Antibody variants against methylated-DNA--protein-cysteine methyltransferase

The target is methylated-DNA--protein-cysteine methyltransferase from Eubacteriales: MDRETGKADPKQKTGSGAAVDFYRRVGVVLRAVPEGRVVTYGQIALLCGRPKNARQVGYALRNDLSGQVPAHRVVNGQGFLSGAASFDYPGLQKQLLMDEGVAVSPDNRVDLKKFGWRNTLKDAMGFLDEFEREKI

The starting antibody Fv, numbered sequentially along each chain: VH: QVQLVQSGAEVKKPGASVKVSCKASGLSRRLYVIHWVRQAPGQGLEWMGFIHLKVPLKKYAQNFQDRVTMTRDTSISTAYMELSRLRSDDTAVYYCATNEGLLKRSGFLYWGQGTTVTVSS VL: DIVMSQSPSSLSASVGDRVTITCKSSQSLYDSVRGRNLLAWYQQKPGKSPKLLIYWASSLQSGVPDRFSGSGSGTDFTLTISSLQPEDFATYYCQQLYSGYTFGQGTKLEIK

Folding the sequences together gives this model.
């Protein structure tokens, strides 16, 4: 049988409850990104179990739906600070990254090979276990 | 939770300077911008400027640009506002306040208790 | 700078009354990046620091009674108290957070 539950499947949610759970998952994953590293919207979505929902990660961050998180560490799939205008002050995302030792190019790009967070399979499994414990 | 605790009341003469401190306690120290707002007796709230507690980011309101200096000490999570060349109409309560989060722009949720500055000859 | 104008400057009302306070900005406060109107409302009682009531024009801050509500968009905004209570005696301020952080002049609410 392919289902090991921690078994106690939480009550199945639909609609707005499922969206709230996703935003909480985004928070869990993003709080795990270390200082000095960046993560992409797509990588967060994948680790949350919703790989097609990168846009919804951005929505959650812009609307403060995931709690206190290091939102400045999130960049797009090419390493650009594509969400920079959503930060409260011009240049804030770049300055926060530079303060953590992350180099940002003049065209607002971070080298993902150098600064990208490289989560392990163990990290990914740990997040899934946490989602099950928190019933999200 | 975030608390903002300000230095005590000051009495000054015209022409002097005053420096008010605002100590932030709580967790997200690198994420806070400290705003300064004053209120003259019987008057409304007047925004003076902000300083970030971690990165080199600050801005002064135009009316105060030539007299205000905002500094910080990151090791003790404290912001300072100094107003020079004081006049009697600088008599006011001076508040520090902060936004919540990096992206929300939702208003000032946390306020210090206020510091009364009296300027009289 | 964005100028914020509140009206009325003062008003008197009885417990249980519905009260409205308006706030007008010299330019639109709608931020298309966030999809929000960047307007907040504060309550301030004598001798106390201001208290945030409403953010993004219509979102109620946690812990604020639901008799407070905000509405409006663009340049015209309203704070409503649906059933005035004795503890609502205070001065109310709007604030724009679009460009700078300017406050309205305040509206003093006196309970009859």
């Amino acid at each position: 049988m392919d289902r090991e539950t921690g078994k106690a499947d939480p009550k199945q949610k639909t609609g707005s409850g499922a969206a709230v759970d996703f935003y909480r998952r985004v928070g869990v994953v993003l709080r795990a990104v270390p200082e000095g590293r960046v993560v992409t919207y797509g990588q967060i979505a994948l680790l949350c179990g919703r790989p097609k929902n990168a846009r919804q990660v951005g929505y959650a961050l812009r609307n403060d739906l995931s709690g206190q998180v290091p939102a400045h560490r999130v960049v797009n799939g090419q390493g650009f600070l594509s969400g920079a205008a959503s930060f409260d002050y011009p240049g804030l995302q770049k300055q926060l990254l530079m303060d953590e030792g992350v180099a940002v190019s003049p065209d607002n790009r971070v080298d993902l090979k150098k600064f990208g967070w490289r989560n392990t399979l163990k990290d990914a499994m740990g997040f899934l276990d946490e989602f099950e414990r928190e019933k999200i | 939770q975030v608390q903002l605790v300000q230095s005590g009341a000051e009495v000054k003469k015209p022409g002097a300077s005053v420096k008010v401190s605002c100590k932030a306690s709580g967790l997200s120290r690198r994420l806070y911008v400290i705003h300064w707002v004053r209120q003259a007796p019987g008057q409304g709230l007047e925004w003076m400027g902000f300083i970030h507690l971690k990165v080199p980011l600050k801005k002064y309101a135009q009316n105060f640009q030539d007299r205000v200096t905002m500094t910080r000490d990151t090791s003790i999570s404290t912001a300072y506002m100094e107003l020079s060349r004081l006049r009697s109409d600088d008599t006011a309560v001076y508040y520090c306040a902060t936004n919540e989060g990096l992206l929300k722009r939702s208003g000032f949720l946390y306020w210090g208790q206020g510091t009364t500055v009296t300027v009289s000859s | 700078d964005i100028v914020m104008s509140q009206s009325p400057s003062s008003l008197s009302a009885s417990v249980g009354d519905r009260v409205t306070i308006t706030c007008k900005s010299s330019q639109s406060l709608y931020d298309s990046v966030r999809g929000r109107n960047l307007l907040a409302w504060y309550q301030q009682k004598p001798g106390k620091s201001p208290k945030l009531l409403i953010y993004w024009a219509s979102s109620l801050q946690s812990g604020v009674p639901d008799r407070f509500s905000g509405s409006g968009s663009g340049t015209d905004f309203t704070l409503t108290i649906s059933s005035l209570q004795p503890e609502d005696f205070a001065t109310y301020y709007c604030q724009q957070l679009y460009s700078g952080y300017t406050f309205g002049q305040g509206t003093k609410l006196e309970i009859k």

All structures and binding effects here are model predictions, and experiments might show something different.

Trial 1. Mutating heavy-chain lysine 54 to asparagine, leucine 102 to arginine and leucine 103 to lysine is predicted to disfavor binding. In the starting design, Lys54 of CDR-H2 forms a salt bridge with target Asp99. In CDR-H3, Leu102 rests against target Phe87 and Leu96, and Leu103 against target Leu61, Ser86 and Phe87. The variant cannot be placed reliably on the target. Losing a charge pair and bringing charges onto a largely nonpolar surface could both be costly, but their effects cannot be separated. The starting design remains the template, the best design so far and the basis for the next trial.

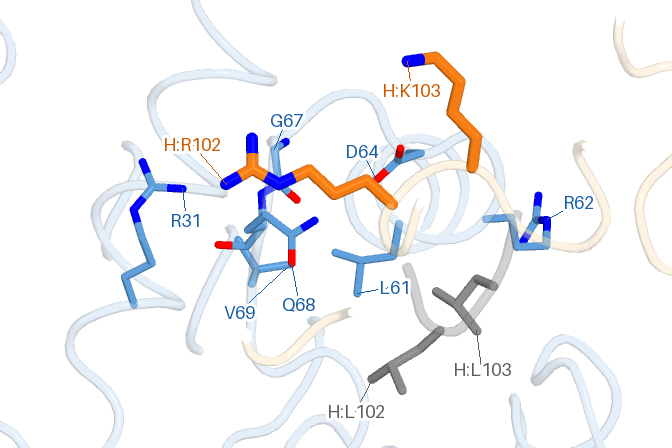
Heavy-chain leucine 102 to arginine and leucine 103 to lysine, overlaid on the template's pose near target Leu61, Arg62 and Asp64, with old side chains gray, new ones orange and target residues blue. In every panel, a dashed line is a polar contact in that particular model; the description keeps to bonds found in a majority of the models.

Trial 2. With heavy-chain leucine 103 to arginine alone, the binder's predicted hold on the target loosens. No dependable pose emerges to show where the arginine goes. A likely explanation is that its charged guanidinium group is a poor substitute for hydrocarbon beside target Leu61 and Phe87. The template keeps leucine.

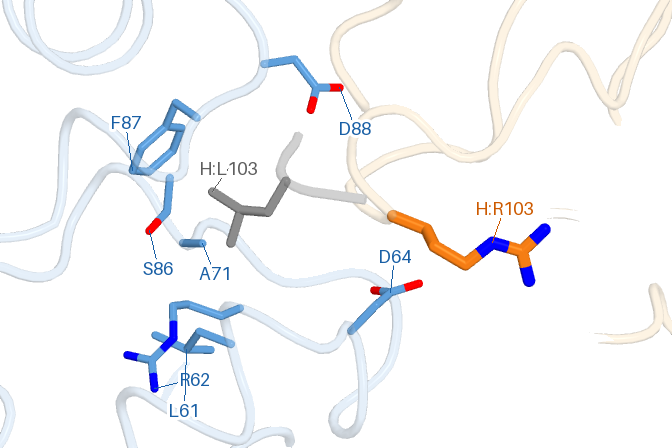
Heavy-chain leucine 103 to arginine, overlaid on the template's pose near target Leu61, Ser86 and Phe87.

Trial 3. Heavy-chain leucine 103 to valine can be called about neutral for predicted binding. Valine is shorter than leucine but still branched and nonpolar. Set beside the arginine result, this suggests that the patch around target Leu61 and Phe87 needs hydrophobic character more than an exact shape. The variant's placement is uncertain, however, so valine cannot be assumed to keep leucine's contacts. The template is unchanged.

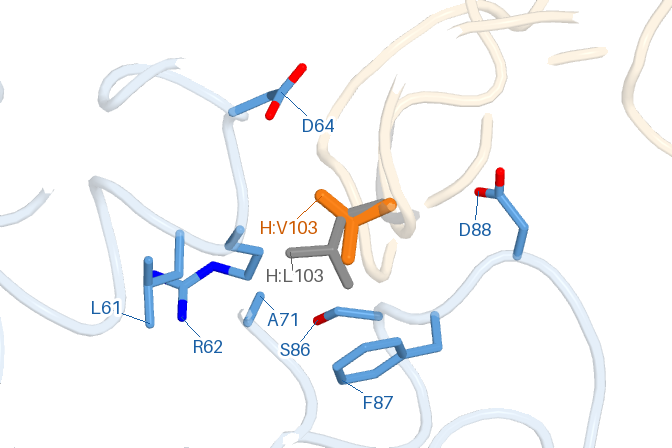
Heavy-chain leucine 103 to valine, with target Leu61, Ala71, Ser86 and Phe87.

Trial 4. Under the mutation of heavy-chain arginine 29 to leucine, predicted binding is improved. Neither side chain at this CDR-H1 position touches the target consistently in this comparison, but contacts appear elsewhere. Heavy-chain Tyr32 hydrogen-bonds to target Gln68, heavy-chain Leu103 reaches target Ala71, and light-chain Trp56 settles against target Asn63. The benefit may therefore be indirect, perhaps arising from a change in how the loop sits. Leu29 enters the template.

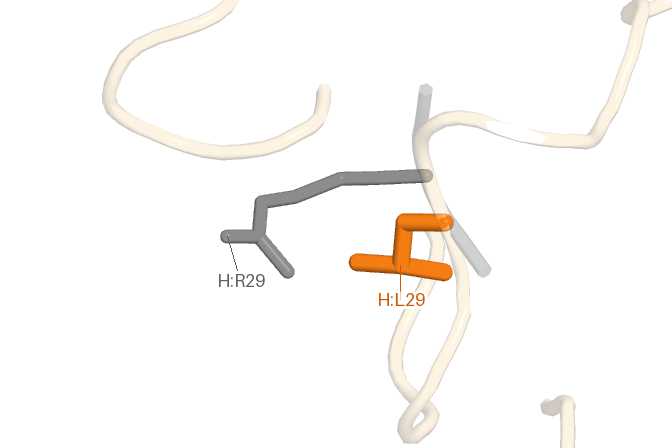
Heavy-chain arginine 29 to leucine, with no target residue near enough to be drawn.

Trial 5. The binder bearing heavy-chain phenylalanine 50 to tyrosine, histidine 52 to tyrosine and leucine 102 to proline is predicted to engage the target far less tightly than the template does. In the template, Phe50 lies against target Tyr89, while His52 only grazes target Leu92 and Leu96. Leu102 nestles among target His72, Phe87 and Leu96, and its backbone hydrogen-bonds to that of target Asp88. Proline restricts the backbone and has no amide hydrogen, so it could upset this pairing. The variant yields no trustworthy pose, though, and either tyrosine may share the blame. None of the mutations is kept.

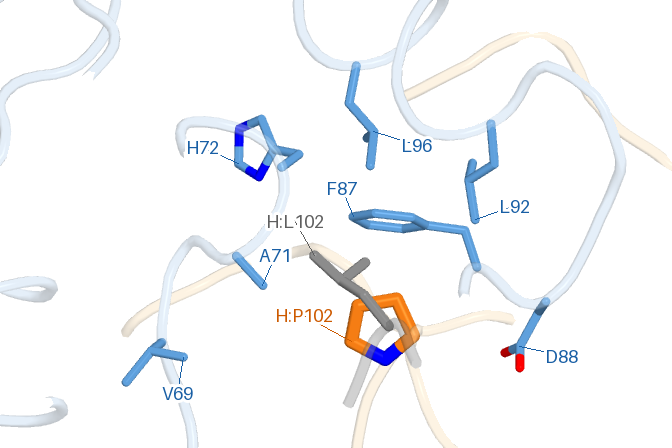
Heavy-chain leucine 102 to proline, with target His72, Phe87, Asp88 and Leu96.

Trial 6. On mutation of heavy-chain lysine 104 to tyrosine, affinity is expected to decrease sharply. This CDR-H3 lysine lies along Asp64, in a target loop, and forms a salt bridge with it. The variant's binding geometry is unresolved, but a bulky neutral ring cannot supply that charge pairing, which plausibly explains the loss. Lys104 stays.

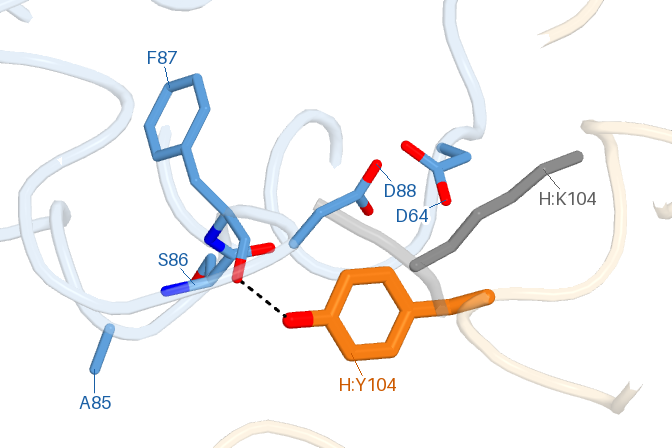
Heavy-chain lysine 104 to tyrosine, with target Asp64, Ser86 and Asp88.

Trial 7. Heavy-chain arginine 30 to threonine, within CDR-H1, is predicted to favor binding. Arg30 forms a salt bridge with target Glu35, whereas threonine finds no lasting partner in this comparison. The hydrogen bond from heavy-chain Tyr32 to target Gln68 also disappears. The contacts do not explain the gain, which is a caution against judging a residue by its salt bridge alone. Thr30 joins Leu29 in the template.

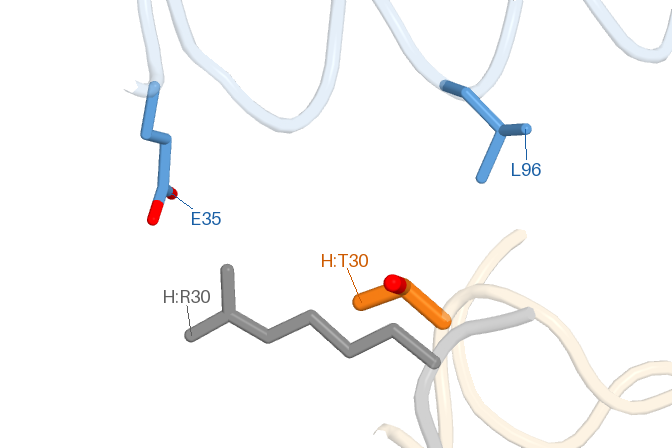
Heavy-chain arginine 30 to threonine, with target Glu35 and Leu96.

Trial 8. With heavy-chain phenylalanine 50 to tyrosine, heavy-chain leucine 102 to threonine and light-chain valine 33 to alanine, the modelled hold on the target loosens. Tyr50 still meets target Tyr89. Thr102 keeps the backbone bond to target Asp88 and the contact with Phe87, but exchanges target His72 and Leu96 for Leu92. In CDR-L1, Ala33 gives up valine's packing against target Ala85 and Ser86, and its backbone bonds to target Arg62 instead. Reduced nonpolar coverage by the smaller side chains is a reasonable inference, although no mutation is isolated. The template stands.

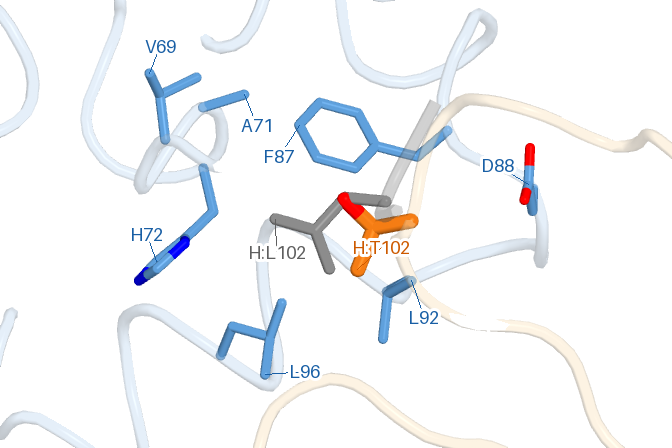
Heavy-chain leucine 102 to threonine, with target His72, Phe87, Leu92 and Leu96.

Trial 9. The combination of heavy-chain valine 33 to alanine, lysine 54 to arginine and arginine 105 to lysine rates as a winner for predicted binding. Ala33 still touches target Tyr89. Lys105 still lies against target Asp88 and bonds to it through its own backbone, though arginine's bond to the Asp88 backbone is gone. Arg54 retains the salt bridge to target Asp99 and adds one to Glu35, while nearby heavy-chain His52 closes onto target Leu92. Arginine's long reach and broad charged group seem suited to spanning these carboxylates, but the credit belongs to the set as a whole. All three mutations pass into the template.

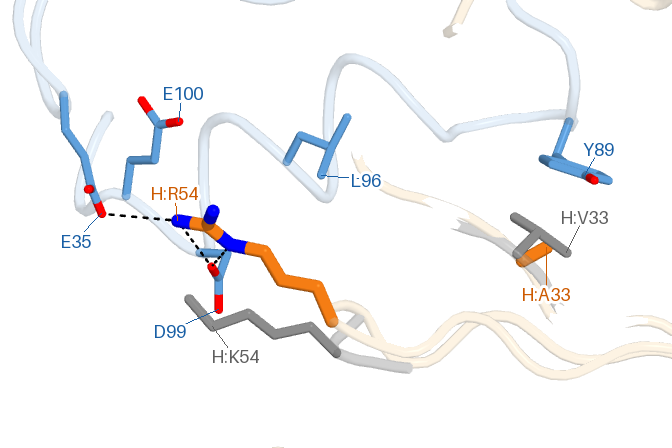
Heavy-chain lysine 54 to arginine and valine 33 to alanine, with target Glu35, Tyr89 and Asp99.

Trial 10. Under heavy-chain valine 55 to leucine, heavy-chain lysine 105 to asparagine and light-chain valine 33 to leucine, computed binding is severely impaired. In the template, Val55 of CDR-H2 fits against Gln95, Leu96 and Asp99 on a target helix. Lys105 lies along target Asp88, and light-chain Val33 covers target Ala85 and Ser86. The leucines may crowd sites that suit valine, and asparagine lacks lysine's length and charge. Without a credible model of the complex, these remain untested possibilities. The template is retained.

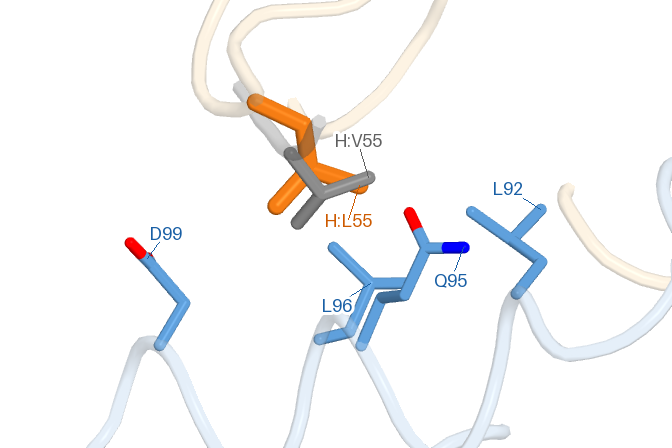
Heavy-chain valine 55 to leucine, with target Leu92, Gln95, Leu96 and Asp99.

Trial 11. The binder bearing heavy-chain histidine 35 to lysine is modelled as engaging the target far less tightly than the template does. His35 of CDR-H1 hydrogen-bonds to target Tyr89, and so does the lysine. Elsewhere, light-chain Tyr101 gains contact with Tyr89, and heavy-chain Lys104 loses a backbone hydrogen bond to target Asp88. These modest shifts hardly explain so large a drop. One possibility is that a flexible, charged side chain is costly to bury where a compact ring fits. His35 stays.

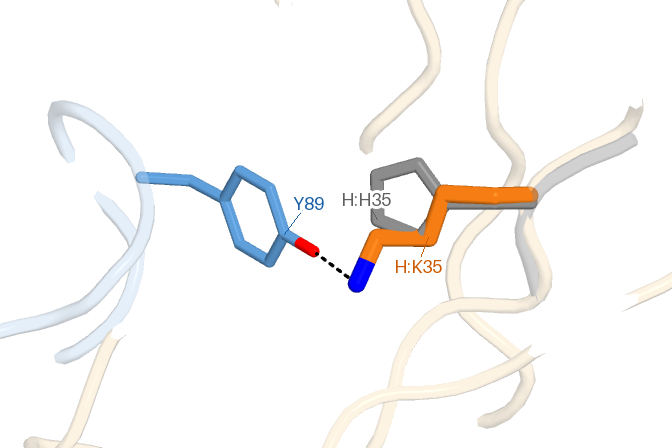
Heavy-chain histidine 35 to lysine, with target Tyr89.

Trial 12. On mutation of heavy-chain valine 55 to glutamine, affinity is expected to fall steeply. Valine offers a small nonpolar surface to the target helix at Gln95, Leu96 and Asp99. Glutamine is longer, and its amide needs hydrogen-bond partners when shielded from water. Either size or polarity could be responsible, and the variant's pose is too uncertain to distinguish them. The template keeps valine.

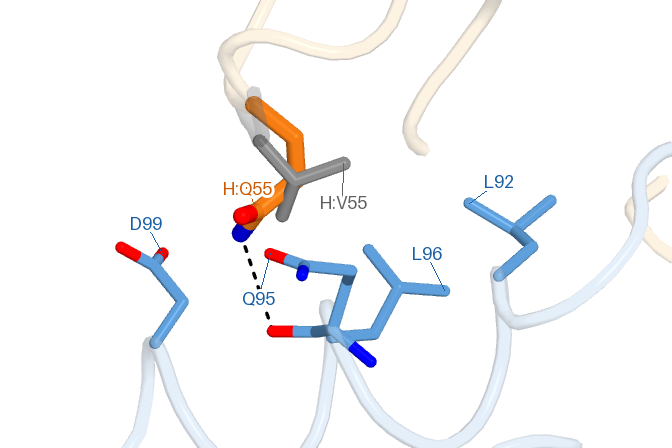
Heavy-chain valine 55 to glutamine, with target Leu92, Gln95, Leu96 and Asp99.

Trial 13. Heavy-chain phenylalanine 50 to isoleucine, within CDR-H2, is predicted to disfavor binding strongly. Phenylalanine sits against target Tyr89, which isoleucine only brushes. Heavy-chain Leu57 picks up contact with that tyrosine, but heavy-chain Ala33 and His35 lose theirs, and heavy-chain Pro56 parts from target Gln95. The aromatic ring appears to seat Tyr89 among its other partners, a role that the smaller aliphatic group does not fill. Phe50 is retained.

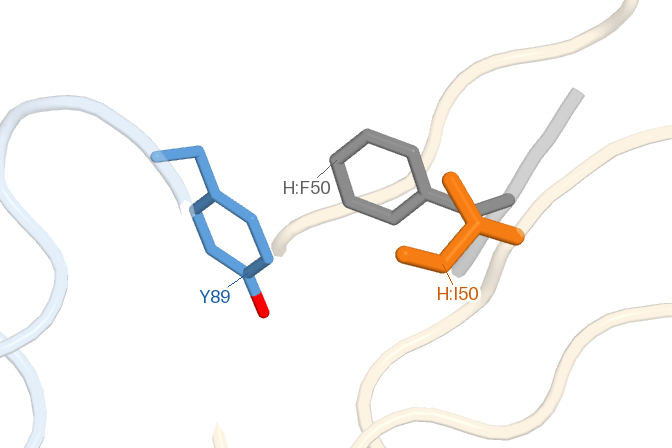
Heavy-chain phenylalanine 50 to isoleucine, with target Tyr89.

Trial 14. With heavy-chain histidine 35 to phenylalanine, the predicted hold on the target loosens. The hydrogen bond to target Tyr89 is lost, and the new ring makes only glancing contact. Lysine at this position keeps the bond without a ring, and phenylalanine keeps a ring without the bond. Since both fall short, histidine probably suits the site by combining compact shape with polarity. The template is unchanged.

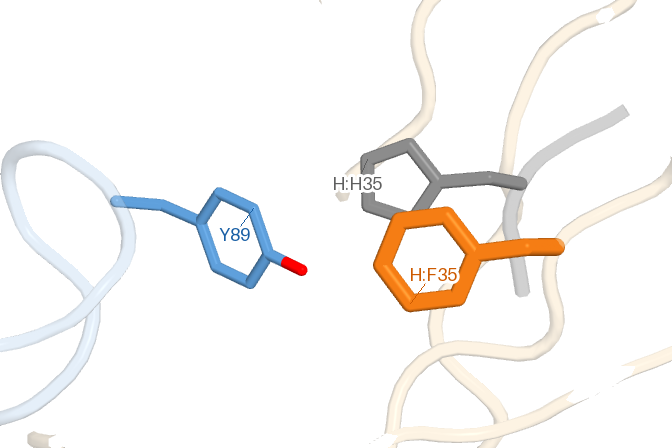
Heavy-chain histidine 35 to phenylalanine, with target Tyr89.

Trial 15. The combination of heavy-chain arginine 54 to serine, heavy-chain leucine 103 to aspartate and light-chain arginine 34 to histidine rates as a loser for predicted binding, by a wide margin. Serine cannot reproduce the salt bridges to target Glu35 and Asp99, and aspartate would bring a charge beside target Leu61 and Phe87. Histidine may be too short to replace the hydrogen bonds from light-chain Arg34 to the backbone of target Ser86 and Phe87. Any of these could contribute, and no reliable structure is available to decide among them. The mutations are not kept.

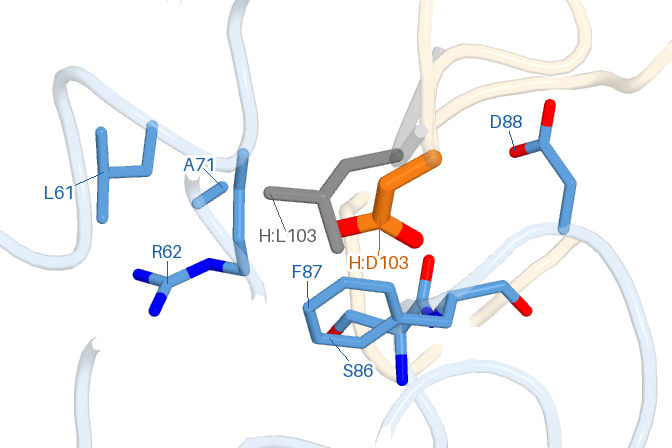
Heavy-chain leucine 103 to aspartate, overlaid on the template's pose near target Leu61, Ser86 and Phe87.

The best design overall is the template that emerges from trial 9, which ranks far above the start in predicted binding. It carries heavy-chain arginine 29 to leucine, arginine 30 to threonine, valine 33 to alanine, lysine 54 to arginine and arginine 105 to lysine. Its interface is modelled with moderate confidence. In that model, heavy-chain Leu29 touches target Arg31, and heavy-chain Thr30 and Tyr32 hydrogen-bond to target Gln68. These contacts are not consistent across the trials and deserve caution.

Its sequence: VH: QVQLVQSGAEVKKPGASVKVSCKASGLSLTLYAIHWVRQAPGQGLEWMGFIHLRVPLKKYAQNFQDRVTMTRDTSISTAYMELSRLRSDDTAVYYCATNEGLLKKSGFLYWGQGTTVTVSS VL: DIVMSQSPSSLSASVGDRVTITCKSSQSLYDSVRGRNLLAWYQQKPGKSPKLLIYWASSLQSGVPDRFSGSGSGTDFTLTISSLQPEDFATYYCQQLYSGYTFGQGTKLEIK

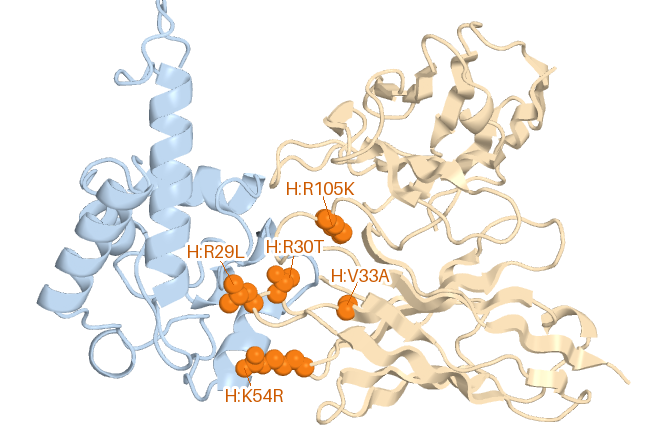
The whole final complex, with the target pale blue, the binder pale orange and the side chains that differ from the start as orange spheres.

Against this target, the predictions favor a binder that closely surrounds the loop residues Phe87, Asp88 and Tyr89. Target Tyr89 is best served by an aromatic ring at heavy-chain position 50 and a compact, hydrogen-bonding histidine at 35. Target Phe87 and its neighbors suit nonpolar side chains at heavy-chain 102 and 103, with valine tolerated at 103. The case for leucine at 102, with its backbone paired to target Asp88, rests on contacts and combined mutations, as does that for light-chain Val33 and Arg34.

Around this center, the predictions favor a small hydrophobic residue at heavy-chain 55 against the target helix, and positive charges facing particular acids: heavy-chain Lys104 at target Asp64 and, less certainly, heavy-chain Arg54 between target Glu35 and Asp99. Positive charge is not favored everywhere, since leucine and threonine outrank arginine at heavy-chain 29 and 30. The heavy-chain changes that the predictions most clearly advise against are arginine at 103, tyrosine at 104, glutamine at 55, isoleucine at 50, and lysine or phenylalanine at 35.